Substitutions in a minibinder designed against a bacterial DUF1330 domain-containing protein

Target sequence: MQYSVEVFINLYGSGEGLPTTTQWETLLKGDMNSPLTVVNFFKLKDRADTTLTNGKEMTGSEAFATYAETSVPKVSEVGGHFLLRGTVEGNLIGNDSTQWDIIAIGQYPQREYFLKLFKDDEYQKAFKFRRAALEKQNVFLINAM

Starting binder sequence: MTREERRRLRRLIRKMRRELKENGYISRKTQLAYVKFIFEYDLSPEDYKILKKIRKKHYKAVERR

Backbone model:
């Protein structure tokens, strides 16, 4: 089967910075032809995890930029686009010991385009730098109105 | 991307290349400028290819040191 939990776990593995089985299931149960908006909140590490950067010493910002060099054009290649990419200046409201560093909102005319992104070989390799860079993240699947 | 932003990107690319050629690595100040560009601006696919190649050379050089 082209899109299944087993396929994605084989491609990406399991663990920190990766969807769980249930989270992959939630993504896959949606209508493949319906629009999908994906809202990302990222908190960067000070220093990237060198086990995921092929041993390269990087800040979290530098590792995330390495991921973006590949991922941003790939989003366009699969038919998606960004509604917003930005660095967080701070909170206007909220008492928060956790401050997000980056917010990115991607939009895909079809859910399947987002799945195609995960299946791309170059994206898969770049994803390790995203994992190396992030202390914390939330990625929300949004029904677009 | 505006014309002004494109000029700034071209200057940044030239600076990255110059530092790599002259010093063997890109300075932290220049890396920070690059990171800001990558997060805040819409770069062309060609720009991403150029930047990726330059930064790959930087990390190879630093790794050897």
């Amino acid at each position: 089967m082209q899109y299944s939990v087993e396929v994605f776990i084989n491609l990406y593995g399991s663990g920190e910075g990766l969807p769980t089985t249930t989270q992959w299931e939630t993504l896959l149960k949606g209508d493949m032809n319906s629009p999908l908006t994906v809202v990302n909140f990222f908190k960067l590490k000070d220093r990237a995890d060198t086990t995921l950067t092929n041993g390269k010493e990087m800040t979290g910002s530098e590792a995330f930029a390495t991921y973006a060099e590949t991922s941003v054009p790939k989003v366009s290649e699969v038919g998606g686009h960004f509604l917003l990419r930005g660095t967080v200046e701070g909170n206007l409201i909220g008492n928060d010991s956790t401050q997000w560093d980056i917010i990115a909102i991607g939009q895909y005319p079809q859910r399947e385009y987002f799945l195609k992104l995960f299946k791309d070989d170059e994206y898969q390799k770049a994803f390790k730098f995203r994992r190396a860079a992030l202390e914390k993240q939330n990625v929300f699947l949004i029904n677009a109105m | 991307m505006t014309r002004e932003e494109r000029r700034r990107l071209r200057r940044l690319i030239r600076k990255m290349r110059r530092e790599l050629k002259e010093n063997g690595y890109i300075s932290r100040k220049t890396q920070l400028a690059y990171v800001k560009f990558i997060f805040e601006y819409d770069l062309s696919p060609e720009d991403y290819k150029i930047l990726k190649k330059i930064r790959k050379k930087h990390y190879k050089a630093v790794e050897r040191r």

The site centers on a target helix running from Ser61 to Pro73, flanked by loop residues Lys56 to Met58 and strand residues Arg85, Thr87 and Ile102. The 65-residue binder meets it with its second and third helices and the loop between them. All structures and binding changes described here are computational predictions, not experimental observations. Each variant is compared with the parent sequence, the best design up to that point.

There is reason to expect that threonine in place of Tyr34, in the binder's second helix, makes binding much stronger. The tyrosine packs against target Ala65 and Glu69 and hydrogen-bonds to the latter, whereas threonine makes no lasting contact. Elsewhere, binder Val35 gains packing on target Ala65, binder Arg55 packs on target Glu69, and binder Tyr48 forms a hydrogen bond to target Arg85. Removing the ring may let these residues settle more closely. Thr34 is carried forward in the new parent sequence.

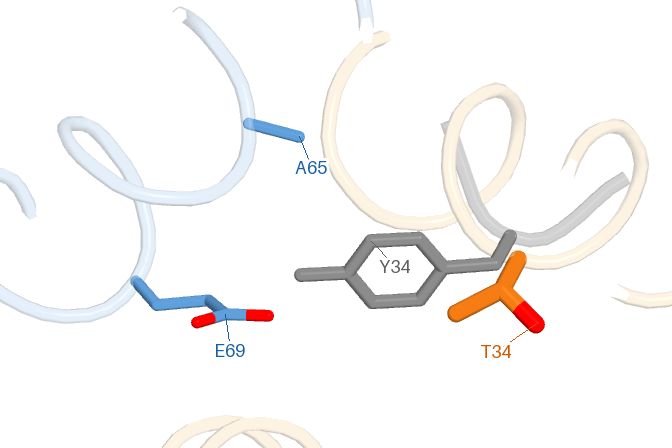
Threonine in place of Tyr34 near target Ala65 and Glu69, with the old side chain in gray, the new one in orange and target residues in blue. The close-ups each come from a single predicted structure, whose polar contacts are dashed; the text goes by what most predictions agree on, which may be fewer bonds.

Methionine in place of Ile38, in the same helix, is predicted to reduce binding. Both residues pack on target Ala65 and Glu69, but the backbone hydrogen bond to target Arg85 disappears. Binder Asp42 and Leu43 engage that arginine instead, and binder Pro45 reaches target Pro73. Meanwhile, binder Phe39 leaves target Ala65, and binder Arg55 and Tyr59 lose their hydrogen bonds to target Glu62. The longer, flexible side chain appears to shift the binder unfavorably, and Ile38 stays.

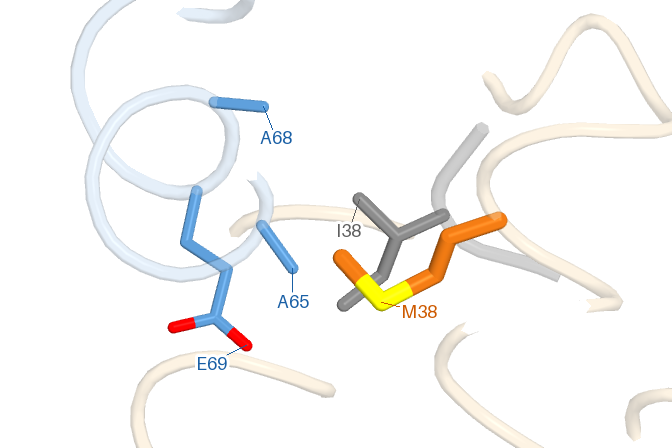
Methionine in place of Ile38, with target Ala65, Ala68 and Glu69.

Applied to the binder's loop, leucine in place of Asp42 is predicted to be highly detrimental to binding. The aspartate only grazes target Arg85 in the parent sequence, and the variant cannot be placed reliably on the target. Losing a negative charge near the arginine may matter, although so faint a contact does not explain the size of the effect.

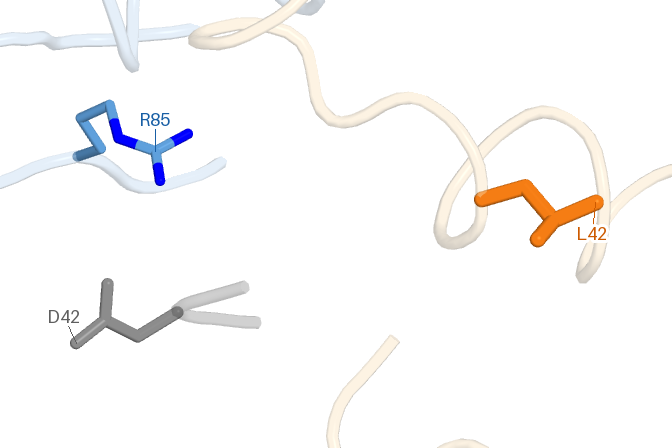
Leucine in place of Asp42, overlaid on the parent pose beside target Arg85.

Valine in place of Ile38 is expected to make binding much weaker. The variant has no dependable modelled arrangement on the target. Valine keeps the branching of isoleucine but is one carbon smaller, so it may fill the space against target Ala65 and Glu69 less well.

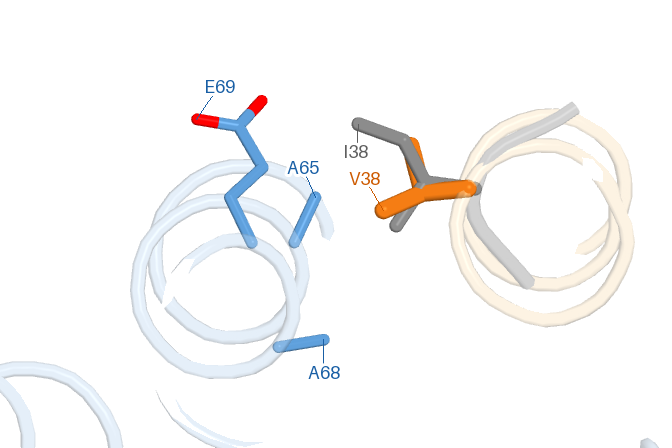
Valine in place of Ile38, with target Ala65, Ala68 and Glu69.

What lysine in place of Arg55 does to predicted binding is reduce it sharply. From the binder's third helix, the arginine hydrogen-bonds to target Thr66 and the backbone of target Glu62, and both packs and forms a salt bridge with target Glu69. The lysine variant's position is uncertain. Charge alone seems insufficient, probably because a single amino group cannot span the partners that arginine's broad guanidinium group reaches.

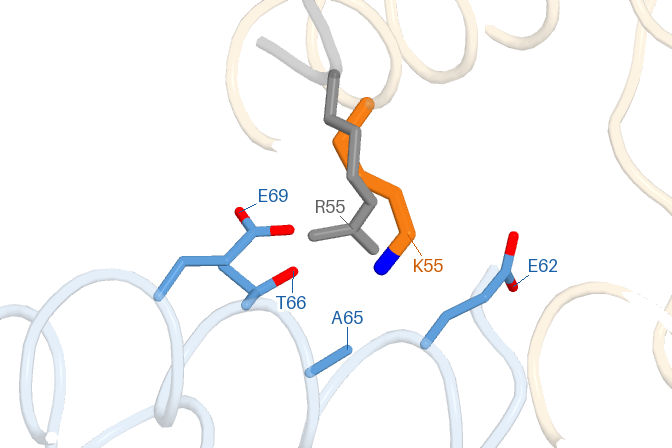
Lysine in place of Arg55, with target Glu62, Ala65, Thr66 and Glu69.

Tyrosine in place of Gln31, in the binder's second helix, is predicted to be very harmful to binding. The glutamine has only marginal contact with target Glu62, and no reliable complex emerges with tyrosine. The ring may crowd this edge of the site, but the contacts do not establish a cause.

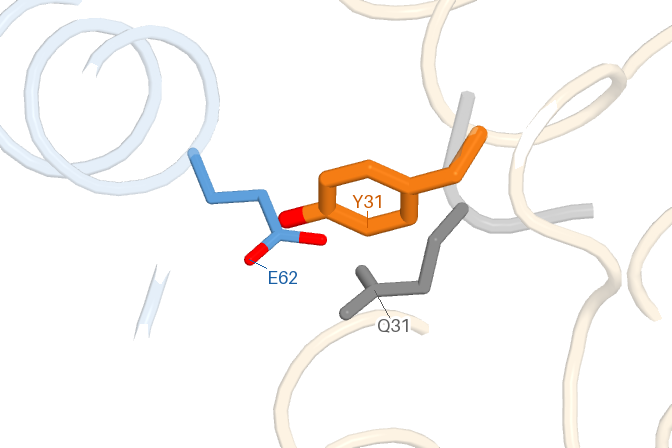
Tyrosine in place of Gln31, near target Glu62.

There is reason to expect that aspartate in place of Tyr41, in the binder's loop, greatly weakens binding. The tyrosine lightly brushes target Arg85. Although an acidic group might seem suited to that neighbor, the variant is not docked with any certainty. The tyrosine may support the loop's shape, which its target contacts would not reveal.

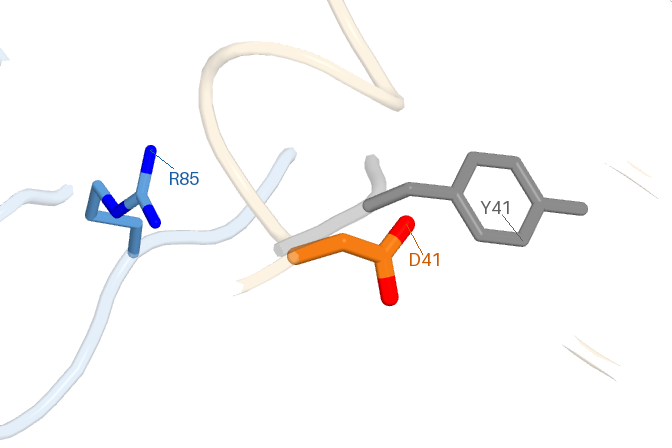
Aspartate in place of Tyr41, near target Arg85.

Proline in place of Glu63, near the end of the binder's third helix, lowers computed binding substantially. The glutamate forms a salt bridge with target Lys56, while the variant lacks a trustworthy pose. Proline removes the charge and also disrupts helical hydrogen bonding, so either effect could be responsible.

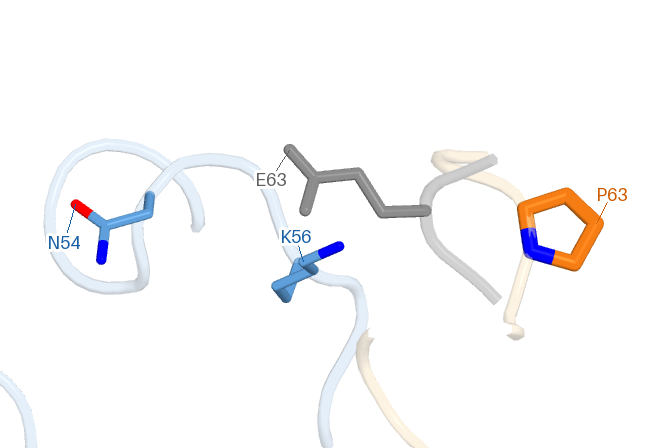
Proline in place of Glu63, with target Asn54 and Lys56.

Applied to this binder, tyrosine in place of Ile38 is predicted to be strongly detrimental to binding. No credible arrangement replaces the isoleucine's packing on target Ala65 and Glu69. Together with the methionine and valine results, this suggests a closely fitted space in which smaller, longer and bulkier side chains all sit poorly.

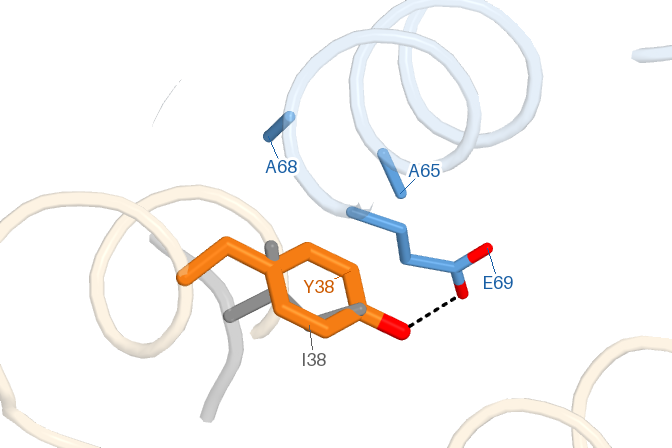
Tyrosine in place of Ile38, with target Ala65, Ala68 and Glu69.

Phenylalanine in place of Leu51, in the binder's third helix, is expected to make binding far weaker. The leucine makes little contact with target Glu69, and the variant's placement is unresolved. A larger side chain could disturb packing within the binder, though the interface contacts offer no explanation.

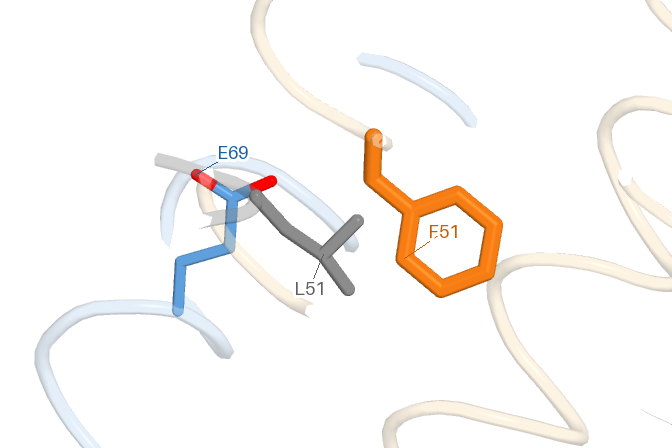
Phenylalanine in place of Leu51, near target Glu69.

The predicted effect of glutamate in place of Tyr48, also in the third helix, is a large loss of binding. The tyrosine lies against target Glu69, Val72 and Pro73 and hydrogen-bonds to target Arg85. The variant yields no reliable complex. Glutamate could in principle pair with the arginine, but it offers little to the nonpolar valine and proline and brings a like charge toward Glu69.

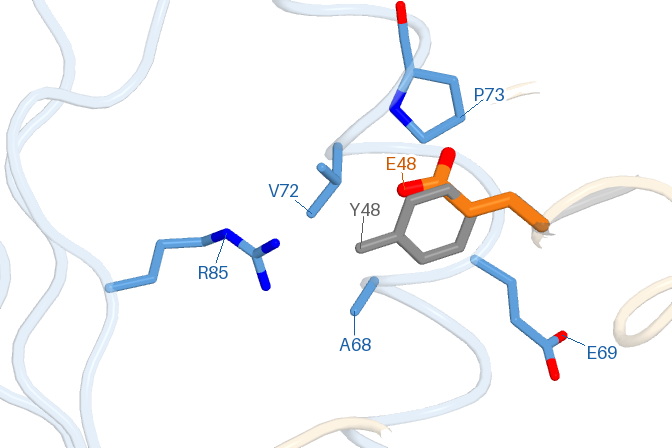
Glutamate in place of Tyr48, overlaid on the parent pose with target Glu69, Val72, Pro73 and Arg85.

Valine in place of Tyr48 is likewise predicted to be very detrimental to binding. Its binding geometry remains undefined. Valine is nonpolar, but it is probably too short to cover target Val72 and Pro73, and its side chain cannot hydrogen-bond to target Arg85.

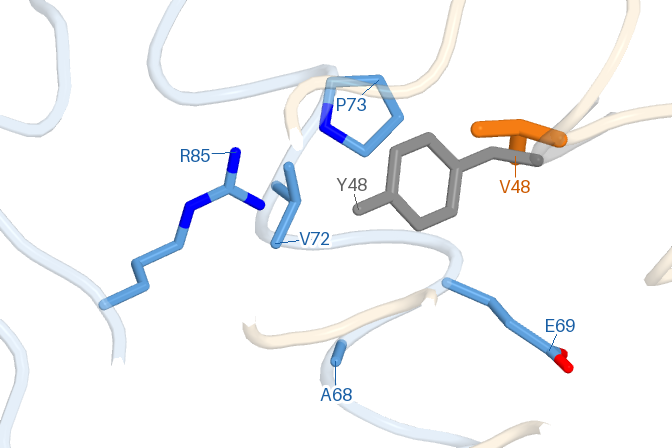
Valine in place of Tyr48, with target Glu69, Val72, Pro73 and Arg85.

There is reason to expect that lysine in place of Glu40, at the end of the binder's second helix, makes binding much weaker. The glutamate packs against target Thr87, and the variant cannot be positioned with confidence. Charge reversal may be unwelcome in an already basic binder approaching target Arg85, although the threonine contact does not itself account for the result.

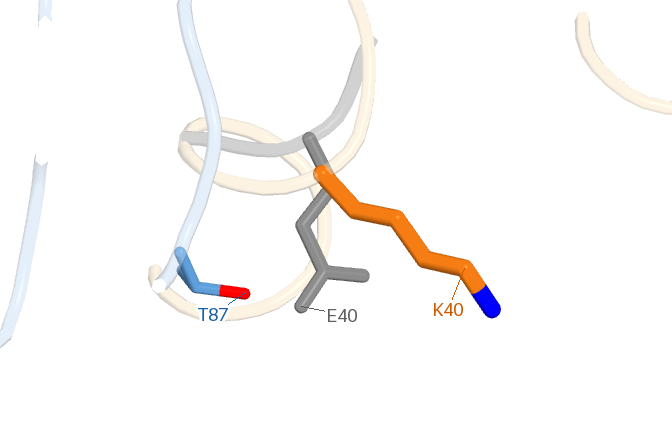
Lysine in place of Glu40, near target Thr87.

Proline in place of Asp42 markedly reduces predicted binding. As with leucine, the aspartate's slight contact with target Arg85 gives way to an uncertain pose. Both substitutions remove a polar, acidic group that may stabilize the loop or complement the arginine, and proline additionally constrains the backbone.

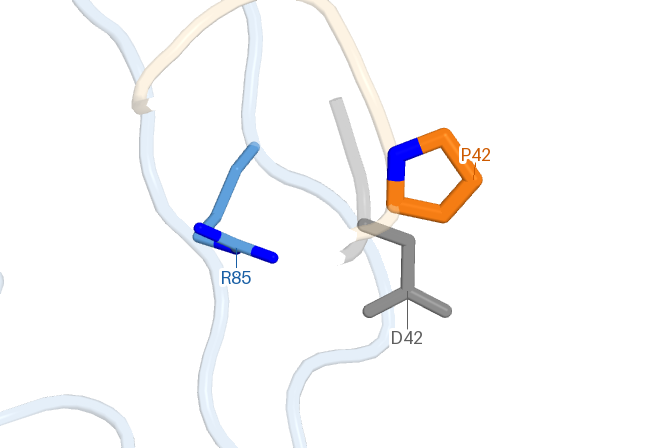
Proline in place of Asp42, near target Arg85.

Applied to this binder, glutamine in place of Tyr48 is predicted to impair binding severely. Again no dependable complex is obtained. Glutamine is neutral and can form hydrogen bonds, so charge repulsion cannot explain all the results here. Glutamate, valine and glutamine all lack the broad ring that rests on target Glu69, Val72 and Pro73, which is the likelier common cause.

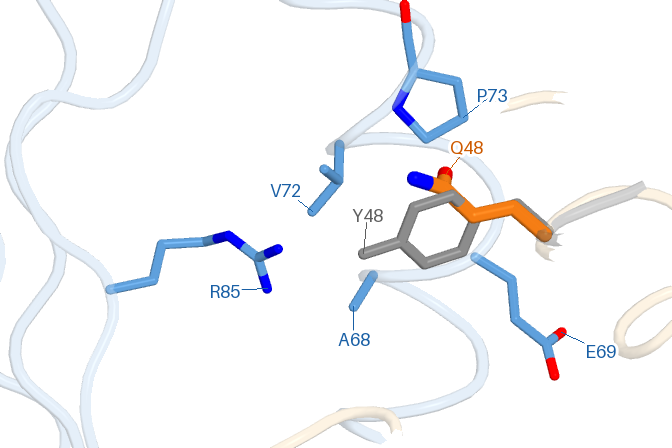
Glutamine in place of Tyr48, overlaid on the parent pose with target Glu69, Val72, Pro73 and Arg85.

Histidine in place of Arg55 is expected to weaken binding greatly. The model does not settle on a placement for this variant. Histidine is shorter and mostly uncharged at neutral pH, and like lysine it probably cannot link target Glu62, Thr66 and Glu69 together.

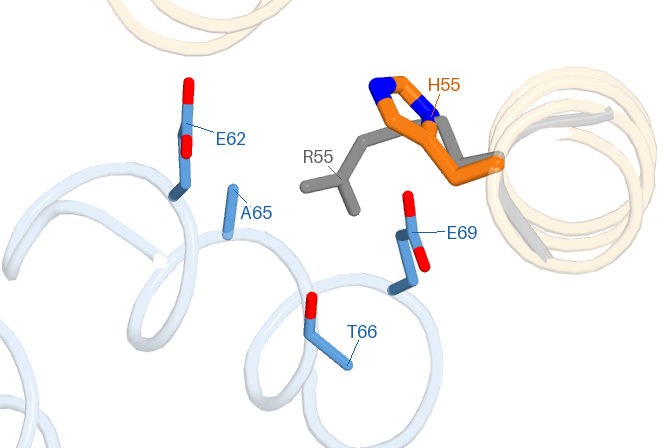
Histidine in place of Arg55, overlaid on the parent pose with target Glu62, Ala65, Thr66 and Glu69.

What leucine in place of Phe39, in the binder's second helix, does to predicted binding is improve it. The phenylalanine packs on target Ser61, Phe64, Ala65, Thr87 and Ile102. Leucine keeps the nonpolar partners Phe64, Ala65 and Ile102 and gives up the polar serine and threonine. Binder Arg55 also stops packing on target Glu69 but retains its salt bridge. The smaller side chain may fit this hydrophobic patch more comfortably, though the contacts alone do not show why. Leu39 is carried forward.

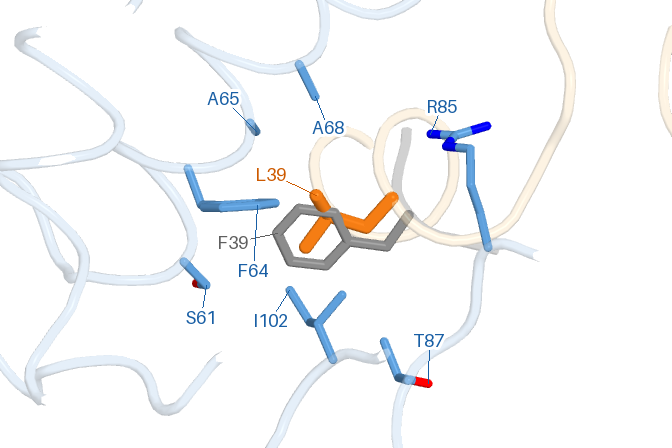
Leucine in place of Phe39, with target Ser61, Phe64, Ala65, Thr87 and Ile102.

The best design overall combines Thr34 and Leu39. It is predicted to bind far better than the starting sequence, and its interface is modelled with confidence.

Final binder sequence: MTREERRRLRRLIRKMRRELKENGYISRKTQLATVKFILEYDLSPEDYKILKKIRKKHYKAVERR

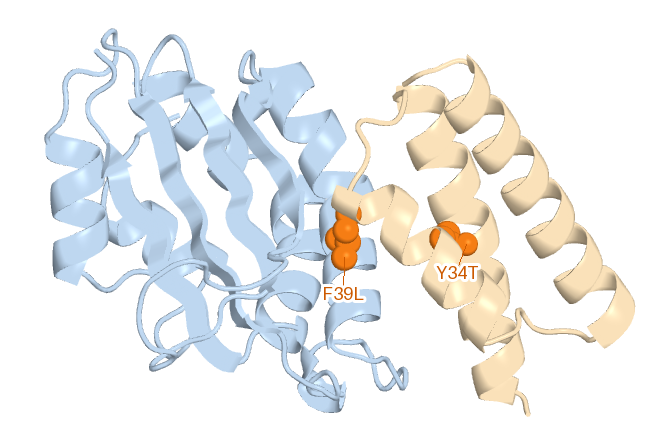
The final complex, with the target in pale blue, the binder in pale orange and the side chains that differ from the start as orange spheres.

For this target, the predictions favor closely fitted nonpolar side chains on the binder's second helix: isoleucine at position 38 against target Ala65, and leucine at 39 against target Phe64, Ala65 and Ile102. Threonine is preferred to tyrosine at 34, despite making no persistent contact. On the third helix, they favor tyrosine at 48 over target Glu69, Val72 and Pro73, and arginine at 55 to connect target Glu62, Thr66 and Glu69. Glutamate suits position 40 beside target Thr87 and position 63 opposite target Lys56, while Tyr41 and Asp42 are best retained in the loop near target Arg85. Binder Val35, Lys52 and Tyr59 also contribute contacts but remain untested.

The predictions argue against aromatic rings at binder positions 31, 38 and 51, proline at 42 or 63, and a positive charge at 40. They also caution against seemingly conservative substitutions, such as valine in place of Ile38 or lysine in place of Arg55, where the exact shape of the side chain appears to matter.